The target was an outer membrane protein beta-barrel domain-containing protein from Bacteroidota.

Target sequence: MKNKSKVLTYLFLIITSLFSWINQVYGQEKLNISTGFGLPELLNIGMRYQIDQTQIGLSVGSLPLGSNESVVSISGDFYYHFGGFSELSNRRPWFGRIGLNYLRDETESIIHKDFYLNTRIGRDFNISKKIGIEIGIGAIFILSDKEINKNTSNSAGTWTGGWTFDLDFPVLPSLGIGLFYRI

Starting nanobody binder, numbered sequentially along the chain: QVQLQESGGGLVQPGGSLRLSCAASGLRVFRDLVGWFRQAPGKEREFVAMIILILGITDYADSVKGRFTISRDNGKNTVYLQMDSLKPEDTAVYYCAAANWGPYDYTDEEEYDSWGQGTQVTVSS

A model of the two together, with the target as the first chain:
């Protein structure tokens, strides 16, 4: 009686069960894969889970600023599709989007960790039943920021401040263009 | 909070070149606009150039267009103003300034939240 044979059998059953569950989710709910460029999300890729006329999504983005600087943008977003009609999808083309964005920018001497509230109004332009373009404009609000000087701190990433909400200058432009694929 | 320090000013002959530096702390590529202004003796401070850092979008005053170039050194918190073909009328104290970028008049000095101390540029005739 081989214990390794039973372990492989259980592992196979677990993996096949996970794939079966994924298939059930696809059959009842819509998953969208996205890529695009915008502010604050930068050059990004992401996933959205659609329920009726809403979507919840996560995306990760960056920009090529050379070897001396790296920037990462992580966004969590909520979409509400409120208006218009498309023959290619039951999702309404006009949407509102609100999200939280974390942006980390690291230079040779400084690390910035910023949180933003992103608000956007946009429109889907369906190319097919599965593929479309989205375009949007809006506003970005600063929720919190933090600067870490690498030369004076050996523990980069030590949190030295609390959350602060700063609305003194609330309007940065939110812009976006992207592609989405409905699965 | 953005803090700014200019350097690179000095005396130069007409037709010469200088490069000004604006060293910054707190400057964010994503959200900051950096501008250069100048003030000649007895005159009001005037717009020279600006850069929106994340987009690399620049603009210049008509009097310096084609002679001055604003740029950022990626990886460093420094903005440069390269001044070529200098004229005696370019003699002034040069200031760098920062604001959050957005749809507003970037030629208006009142839109900028943070200012450097200035550096003197003298073009001798």
């Amino acid at each position: 009686m081989k214990n390794k044979s039973k372990v492989l059998t259980y592992l196979f059953l677990i993996i096949t069960s996970l794939f079966s569950w994924i298939n059930q989710v696809y059959g009842q709910e819509k998953l969208n894969i996205s890529t695009g460029f915008g502010l604050p999300e930068l050059l990004n890729i992401g996933m959205r889970y659609q329920i009726d006329q809403t979507q919840i999504g996560l995306s990760v983005g960056s920009l090529p600023l050379g070897s001396n600087e790296s920037v990462v943008s992580i966004s969590g977003d909520f979409y509400y599709h409120f208006g218009g009609f498309s023959e290619l999808s039951n999702r309404r083309p006009w949407f509102g989007r609100i999200g939280l964005n974390y942006l980390r920018d690291e230079t040779e001497s400084i690390i910035h960790k910023d949180f933003y509230l992103n608000t956007r109004i946009g429109r889907d332009f369906n190319i097919s039943k599965k593929i479309g373009i989205e375009i949007g404009i809006g506003a970005i609000f600063i929720l919190s920021d933090k600067e870490i000087n690498k030369n004076t701190s050996n523990s980069a990433g030590t949190w030295t401040g609390g959350w602060t909400f700063d609305l003194d200058f609330p309007v940065l432009p939110s812009l976006g263009i992207g592609l989405f694929y409905r699965i | 909070q953005v803090q700014l320090q200019e350097s690179g000013g000095g005396l130069v002959q007409p037709g010469g070149s200088l490069r000004l530096s604006c060293a910054a702390s707190g400057l964010r590529v994503f959200r900051d606009l950096v501008g250069w202004f100048r003030q000649a003796p007895g005159k009001e401070r005037e717009f020279v150039a600006m850069i929106i850092l994340i987009l690399g979008i620049t603009d210049y005053a008509d009097s310096v267009k084609g002679r001055f170039t604003i740029s950022r050194d990626n990886g460093k918190n420094t903005v440069y103003l390269q001044m070529d073909s200098l004229k005696p009328e370019d003699t002034a104290v040069y200031y760098c300034a920062a604001a959050n970028w957005g749809p507003y008049d970037y030629t208006d000095e009142e839109e900028y939240d943070s200012w450097g101390q200035g550096t003197q540029v003298t073009v001798s005739s």

All structures and binding outcomes described here were computed by structure prediction, and none was measured experimentally.

The first design combined R31K in CDR1 with G102F in CDR3 and was predicted to be a far worse binder than the starting sequence. Binder Arg31 had formed a salt bridge with target Asp145 while lying against Tyr116, Ile142 and Leu172, whereas binder Gly102 had only grazed target Pro173. Lysine retains the charge but lacks the flat guanidinium group, which may have suited this mixed acidic and hydrophobic site. However, the variant could not be placed reliably on the target, so the cause remained uncertain. The starting sequence stayed as the incumbent.

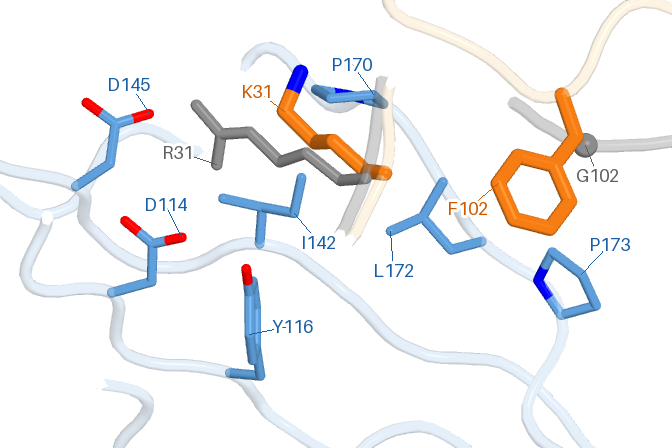
R31K and G102F near target Tyr116, Asp145, Leu172 and Pro173, with old side chains in gray, new ones in orange and target residues in blue. Only one of the repeated predictions is pictured each time, with dashes for its possible hydrogen bonds; the text counts only contacts that most of the models share.

Introducing V29F in CDR1 and I54T in CDR2 decreased the predicted affinity. Binder Phe29 reached target Leu63 and Leu65, where valine had merely brushed Glu69 and Asp105. In contrast, binder Thr54 gave up most of the contact that isoleucine had made with target Leu39, Leu42 and Leu63. A smaller, polar side chain on this leucine patch plausibly cost more than the new ring contributed, and neither substitution was kept.

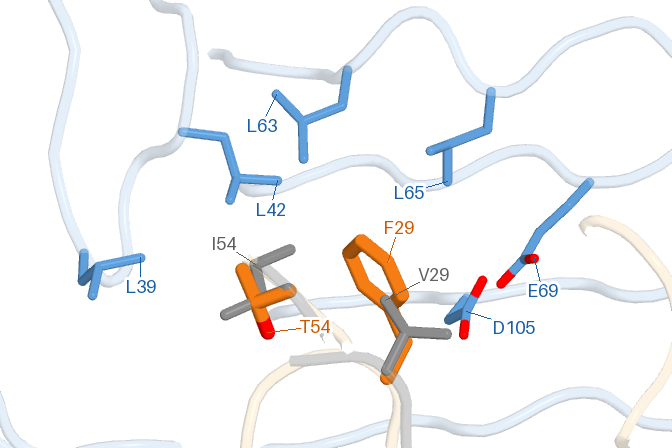
V29F and I54T with target Leu39, Leu42, Leu63 and Leu65.

The modelled interaction was essentially unaffected by V29I together with the CDR3 substitution Y104P. The longer Ile29 of the binder settled against target Leu65 and Asp105, while Pro104 lost the tyrosine's contact with target Phe169. The two effects may have cancelled, or both may have been small. The incumbent was retained.

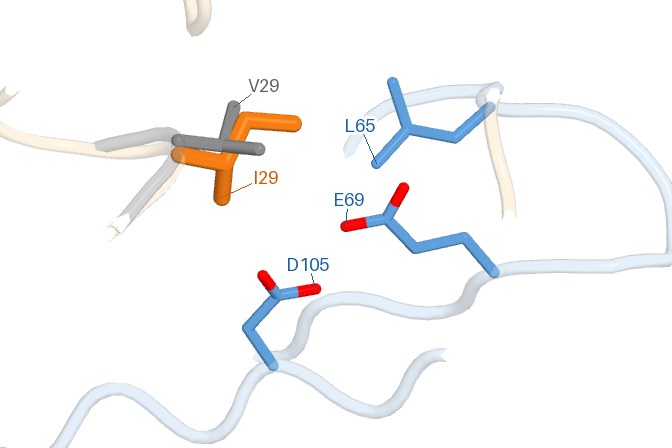
V29I beside target Leu65, Glu69 and Asp105.

With N100L and Y104P in CDR3, the binder was predicted to outperform the incumbent. Binder Asn100 had touched target Leu172, and leucine extended this contact to Ile142 and Pro170, a nonpolar surface better suited to a hydrocarbon than to an amide. Binder Pro104 again made no lasting contact. Since Y104P had also appeared in the preceding neutral design, Leu100 was the likelier source of the gain, although it was not tested alone. Both substitutions passed into the new incumbent.

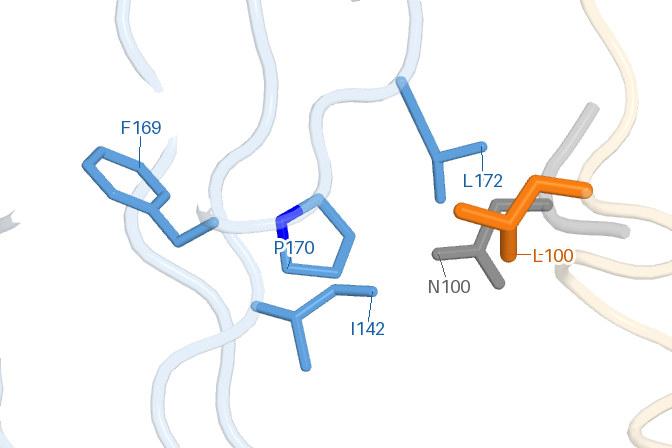
N100L among target Ile142, Phe169, Pro170 and Leu172.

Pairing R28T with F30I, both in CDR1, gave a worse predicted binder. Binder Thr28 still touched target His112 but lacked the arginine's salt bridges to Asp114 and Asp145, although binder Arg31 took up a bridge to Asp114. Binder Ile30 preserved contact with target Pro40, Leu103 and Tyr116 but fell short of Leu39 and Leu172, which phenylalanine had reached. Incomplete filling of this broad hydrophobic site probably contributed, though the substitutions could not be separated. Both were discarded.

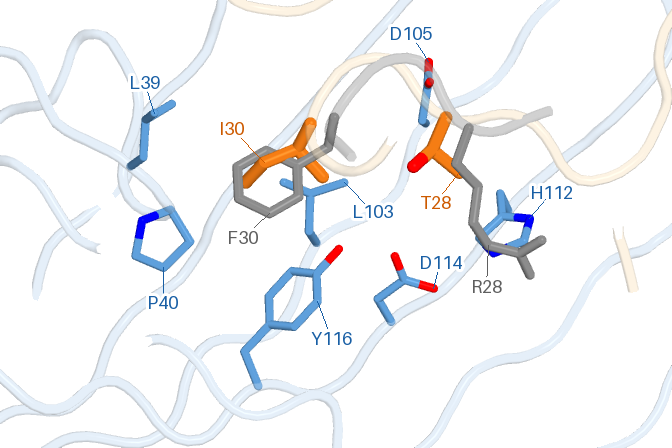
R28T and F30I with target Leu39, Pro40, Leu103, His112, Asp114 and Tyr116.

The CDR1 substitutions L27I and R28Y sharply decreased the computed affinity. Binder residue 27 made only marginal contact with target His112 before and after. Binder Tyr28 lay across target Leu103, Asp105, His112 and Asp114, replacing the salt bridges with a bulky neutral ring beside acidic groups. That may have been a poor exchange, or the branched isoleucine may have disturbed the loop. The incumbent was unchanged.

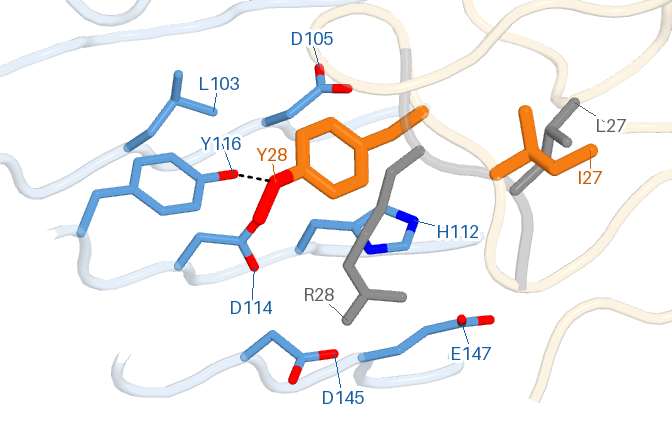
L27I and R28Y near target Leu103, Asp105, His112 and Asp114.

The predicted interaction suffered severely when R28T was combined with L55V in CDR2. Binder Thr28 again rested on target His112, and Val55 lost the leucine's faint contact with target Phe37 and Leu39. Binder Arg31 once more bridged to target Asp114, and this time it left Ile142 and Leu172. That rearrangement may have weakened the hydrophobic interface, since the direct loss at position 55 seemed too minor to explain the decline. The design was set aside.

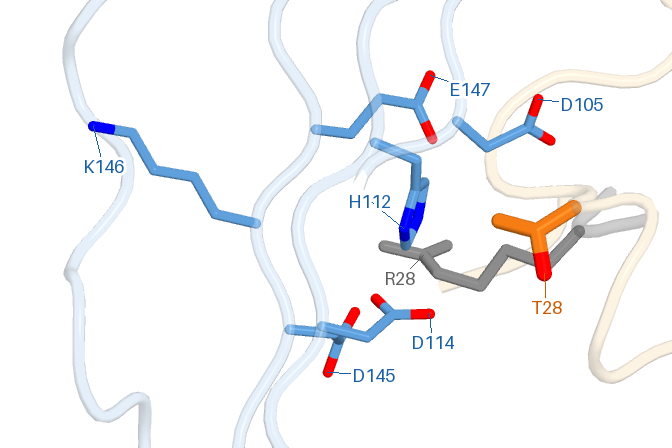
R28T near target His112, Asp114 and Asp145.

With F30L and R31F in CDR1, the binder fell far short of the incumbent in the predictions. Binder Leu30 retained most of the phenylalanine's partners but not target Leu172. Binder Phe31 met target Tyr116, Ile140 and Leu172, at the expense of the Ile142 contact and the salt bridge to Asp145. The binder's Arg28 also lost its bridge to target Asp114. Added hydrophobic contact apparently did not compensate for the lost charge pairing, and neither substitution was adopted.

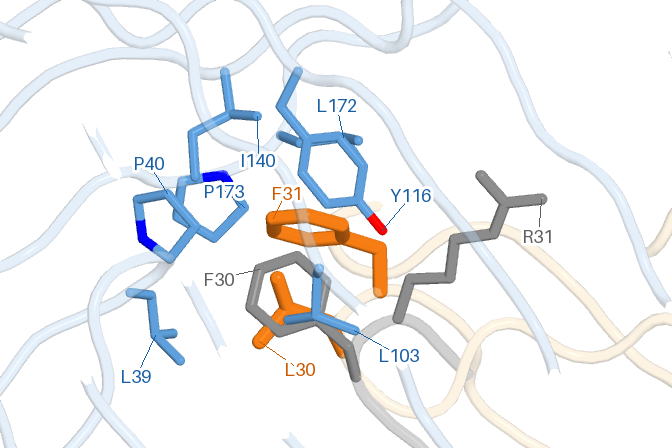
F30L and R31F with target Leu39, Pro40, Tyr116, Ile140 and Leu172.

The combination of V29I and G102F yielded a better predicted binder. Binder Ile29 made firm contact with target Leu65, and Phe102 covered target Leu172 and Pro173, where glycine had offered no side chain. In the binder framework, Asn77 gained hydrogen bonds to target Thr107 and Ser109 and contact with Ile110. These gains evidently outweighed the withdrawal of binder Ile54 from target Leu42 and Leu63, and of binder Leu100 from target Leu172. The result also showed that Phe102 could be accommodated, casting more suspicion on R31K in the first design, albeit in a different background. This variant became the incumbent.

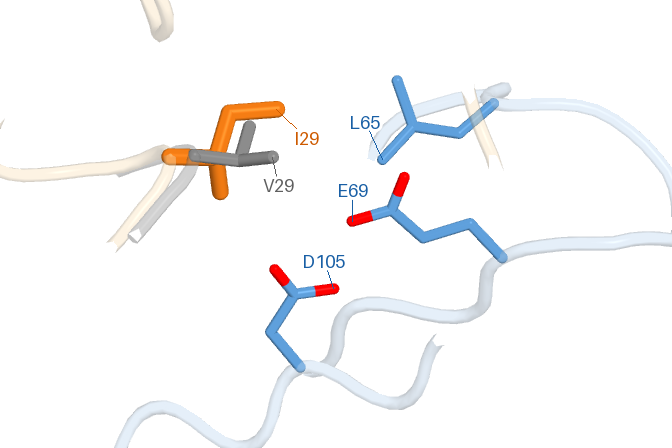
V29I with target Leu65, Glu69 and Asp105.

Introducing F30L and F102M lowered the predicted affinity. Binder Leu30 failed to reach target Ile140 and Leu172, and the flexible Met102 did not maintain the ring's contact with target Leu172 and Pro173. Although binder Ile54 returned to the target's leucine patch, both aromatic contacts with Leu172 had gone, which suggested that broad, rigid side chains suited this surface. The incumbent kept both phenylalanines.

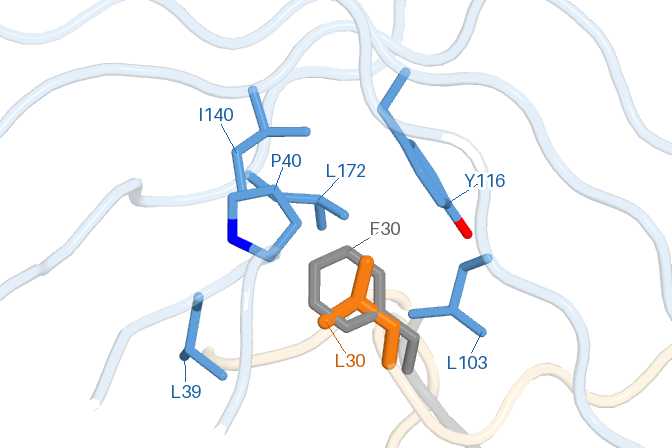
F30L among target Leu39, Pro40, Leu103, Tyr116, Ile140 and Leu172.

The modelled interaction also suffered in the variant carrying R31P in CDR1 and W101H in CDR3. Binder Pro31 still touched target Leu172, but lost Ile142 and could not pair with Asp145. Binder His101 met target Pro170 instead of spanning Leu39, Leu172 and Pro173 as tryptophan had, and binder Arg28 lost its bridge to target Asp114. Weaker charge pairing and a smaller, more polar ring were both plausible causes. Neither substitution was carried forward.

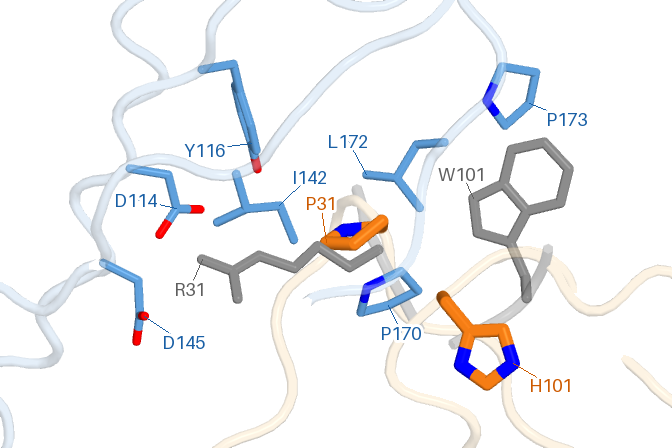
R31P and W101H near target Ile142, Asp145, Pro170, Leu172 and Pro173.

With L27Y and I29N in CDR1, the binder was predicted to underperform the incumbent by a wide margin. Binder Leu27 had only skimmed target His112 and Glu147, while Ile29 had rested against target Leu65. Asparagine would be a poor partner for that leucine, and tyrosine might have altered the loop's shape, but the model found no dependable binding arrangement in which to examine either idea. The incumbent stood.

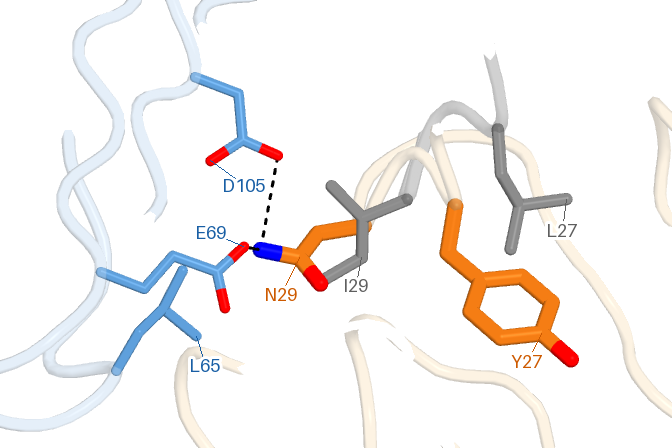
L27Y and I29N near target Leu65, Glu69 and Asp105.

L27E together with F102Y produced a much worse predicted binder, again without a trustworthy model of the complex. Binder Glu27 would have brought a negative charge near target Glu147, and Tyr102 would have added a hydroxyl to the ring that covered target Leu172 and Pro173. Either could have been unfavorable, and both were dropped.

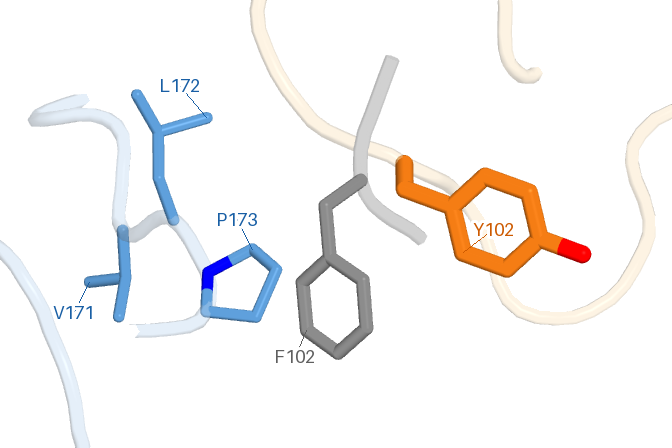
F102Y beside target Val171, Leu172 and Pro173.

Introducing R28H and W101L greatly reduced the computed affinity. In the incumbent, binder Arg28 had hydrogen-bonded to target His112 and formed salt bridges with Asp114, Asp145 and Glu147. Histidine kept only contact with His112 and a hydrogen bond to Asp114. Binder Leu101 scarcely reached target Leu39 and Pro173 and lost Leu172, suggesting that hydrophobicity without the breadth of tryptophan was insufficient. The contributions were not separable, and the incumbent was retained.

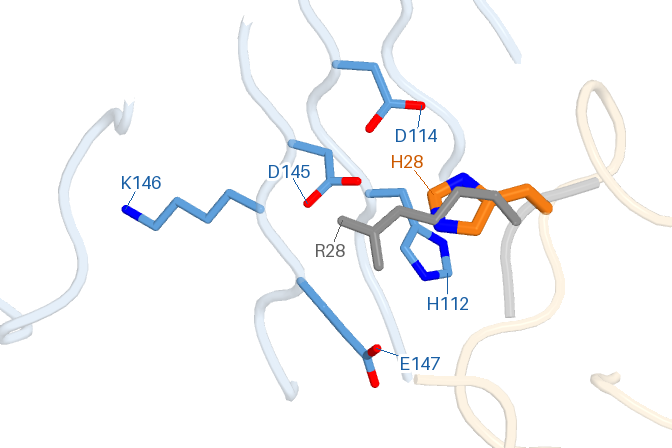
R28H with target His112, Asp114, Asp145 and Glu147.

The predicted interaction benefited from R28S in CDR1 combined with A99G in CDR3. Binder Ser28 exchanged the arginine's salt bridges for a hydrogen bond to target Asp114, and binder residue 99 had no stable target contact in either form. Elsewhere, binder Ile29 gained target Asp105, and binder Ile54 recovered target Leu42 and Leu63. The small serine or the flexible glycine may have let the loops settle more closely, but the contacts did not fully explain the gain. The salt bridges of Arg28 were evidently dispensable here, so their loss alone was an unlikely explanation for the earlier declines. Both substitutions entered the incumbent.

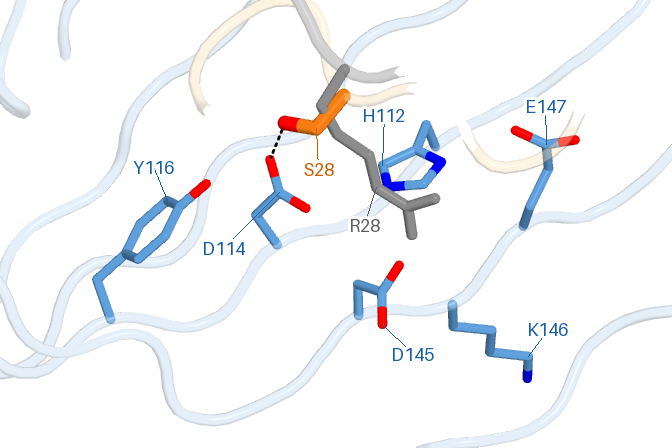
R28S with target His112, Asp114, Asp145 and Glu147.

With L27Q and W101I in place, the binder was predicted to perform far below the incumbent, and its position on the target was unresolved. Isoleucine was unlikely to match the reach of binder Trp101 across target Leu39, Leu172 and Pro173. Binder Leu27 had little target contact to lose, yet every design that replaced it fared much worse, hinting at a role in supporting CDR1. Neither substitution was accepted.

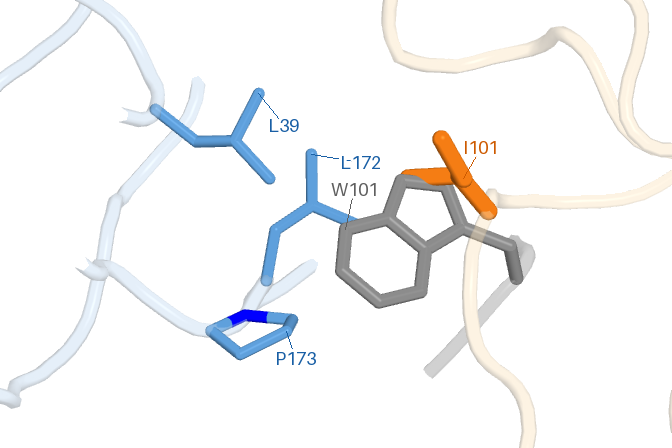
W101I with target Leu39, Leu172 and Pro173.

The best design therefore carried R28S, V29I, A99G, N100L, G102F and Y104P. It was predicted to bind far better than the starting nanobody, with a confidently modelled interface.

Final sequence: QVQLQESGGGLVQPGGSLRLSCAASGLSIFRDLVGWFRQAPGKEREFVAMIILILGITDYADSVKGRFTISRDNGKNTVYLQMDSLKPEDTAVYYCAAGLWFPPDYTDEEEYDSWGQGTQVTVSS

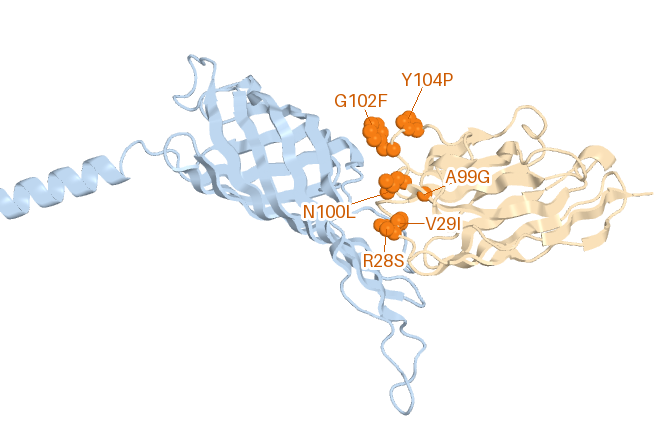
The final complex, with the target in pale blue, the binder in pale orange and side chains that differ from the start as orange spheres.

Overall, the predictions favored broad aromatic coverage of the target's hydrophobic surface. Binder Phe30 spanned target Leu39, Pro40, Leu103, Tyr116, Ile140 and Leu172, while binder Trp101 and Phe102 converged on target Leu172 and Pro173. Aliphatic side chains suited the margins, with binder Leu100 at target Pro170, Ile54 at target Leu42 and Leu63, and Ile29 near target Leu65 and Asp105. Among polar contacts, the models favored binder Arg31 paired with target Asp145 and accepted a small serine at position 28, bonded to target Asp114, when accompanied by Gly99. The binder's Gly26 backbone engaged target Glu147, and its framework residues Arg72 and Asn74 to Asn77 held the target loops around Glu69 and Glu108.

The predictions argued against shrinking the aromatic side chains at binder positions 30, 101 and 102, placing polar residues at 29 or 54, replacing Leu27 or Arg31, and using threonine, histidine or tyrosine at 28. Because every substitution was tested in a pair, these preferences remained inferences rather than isolated effects.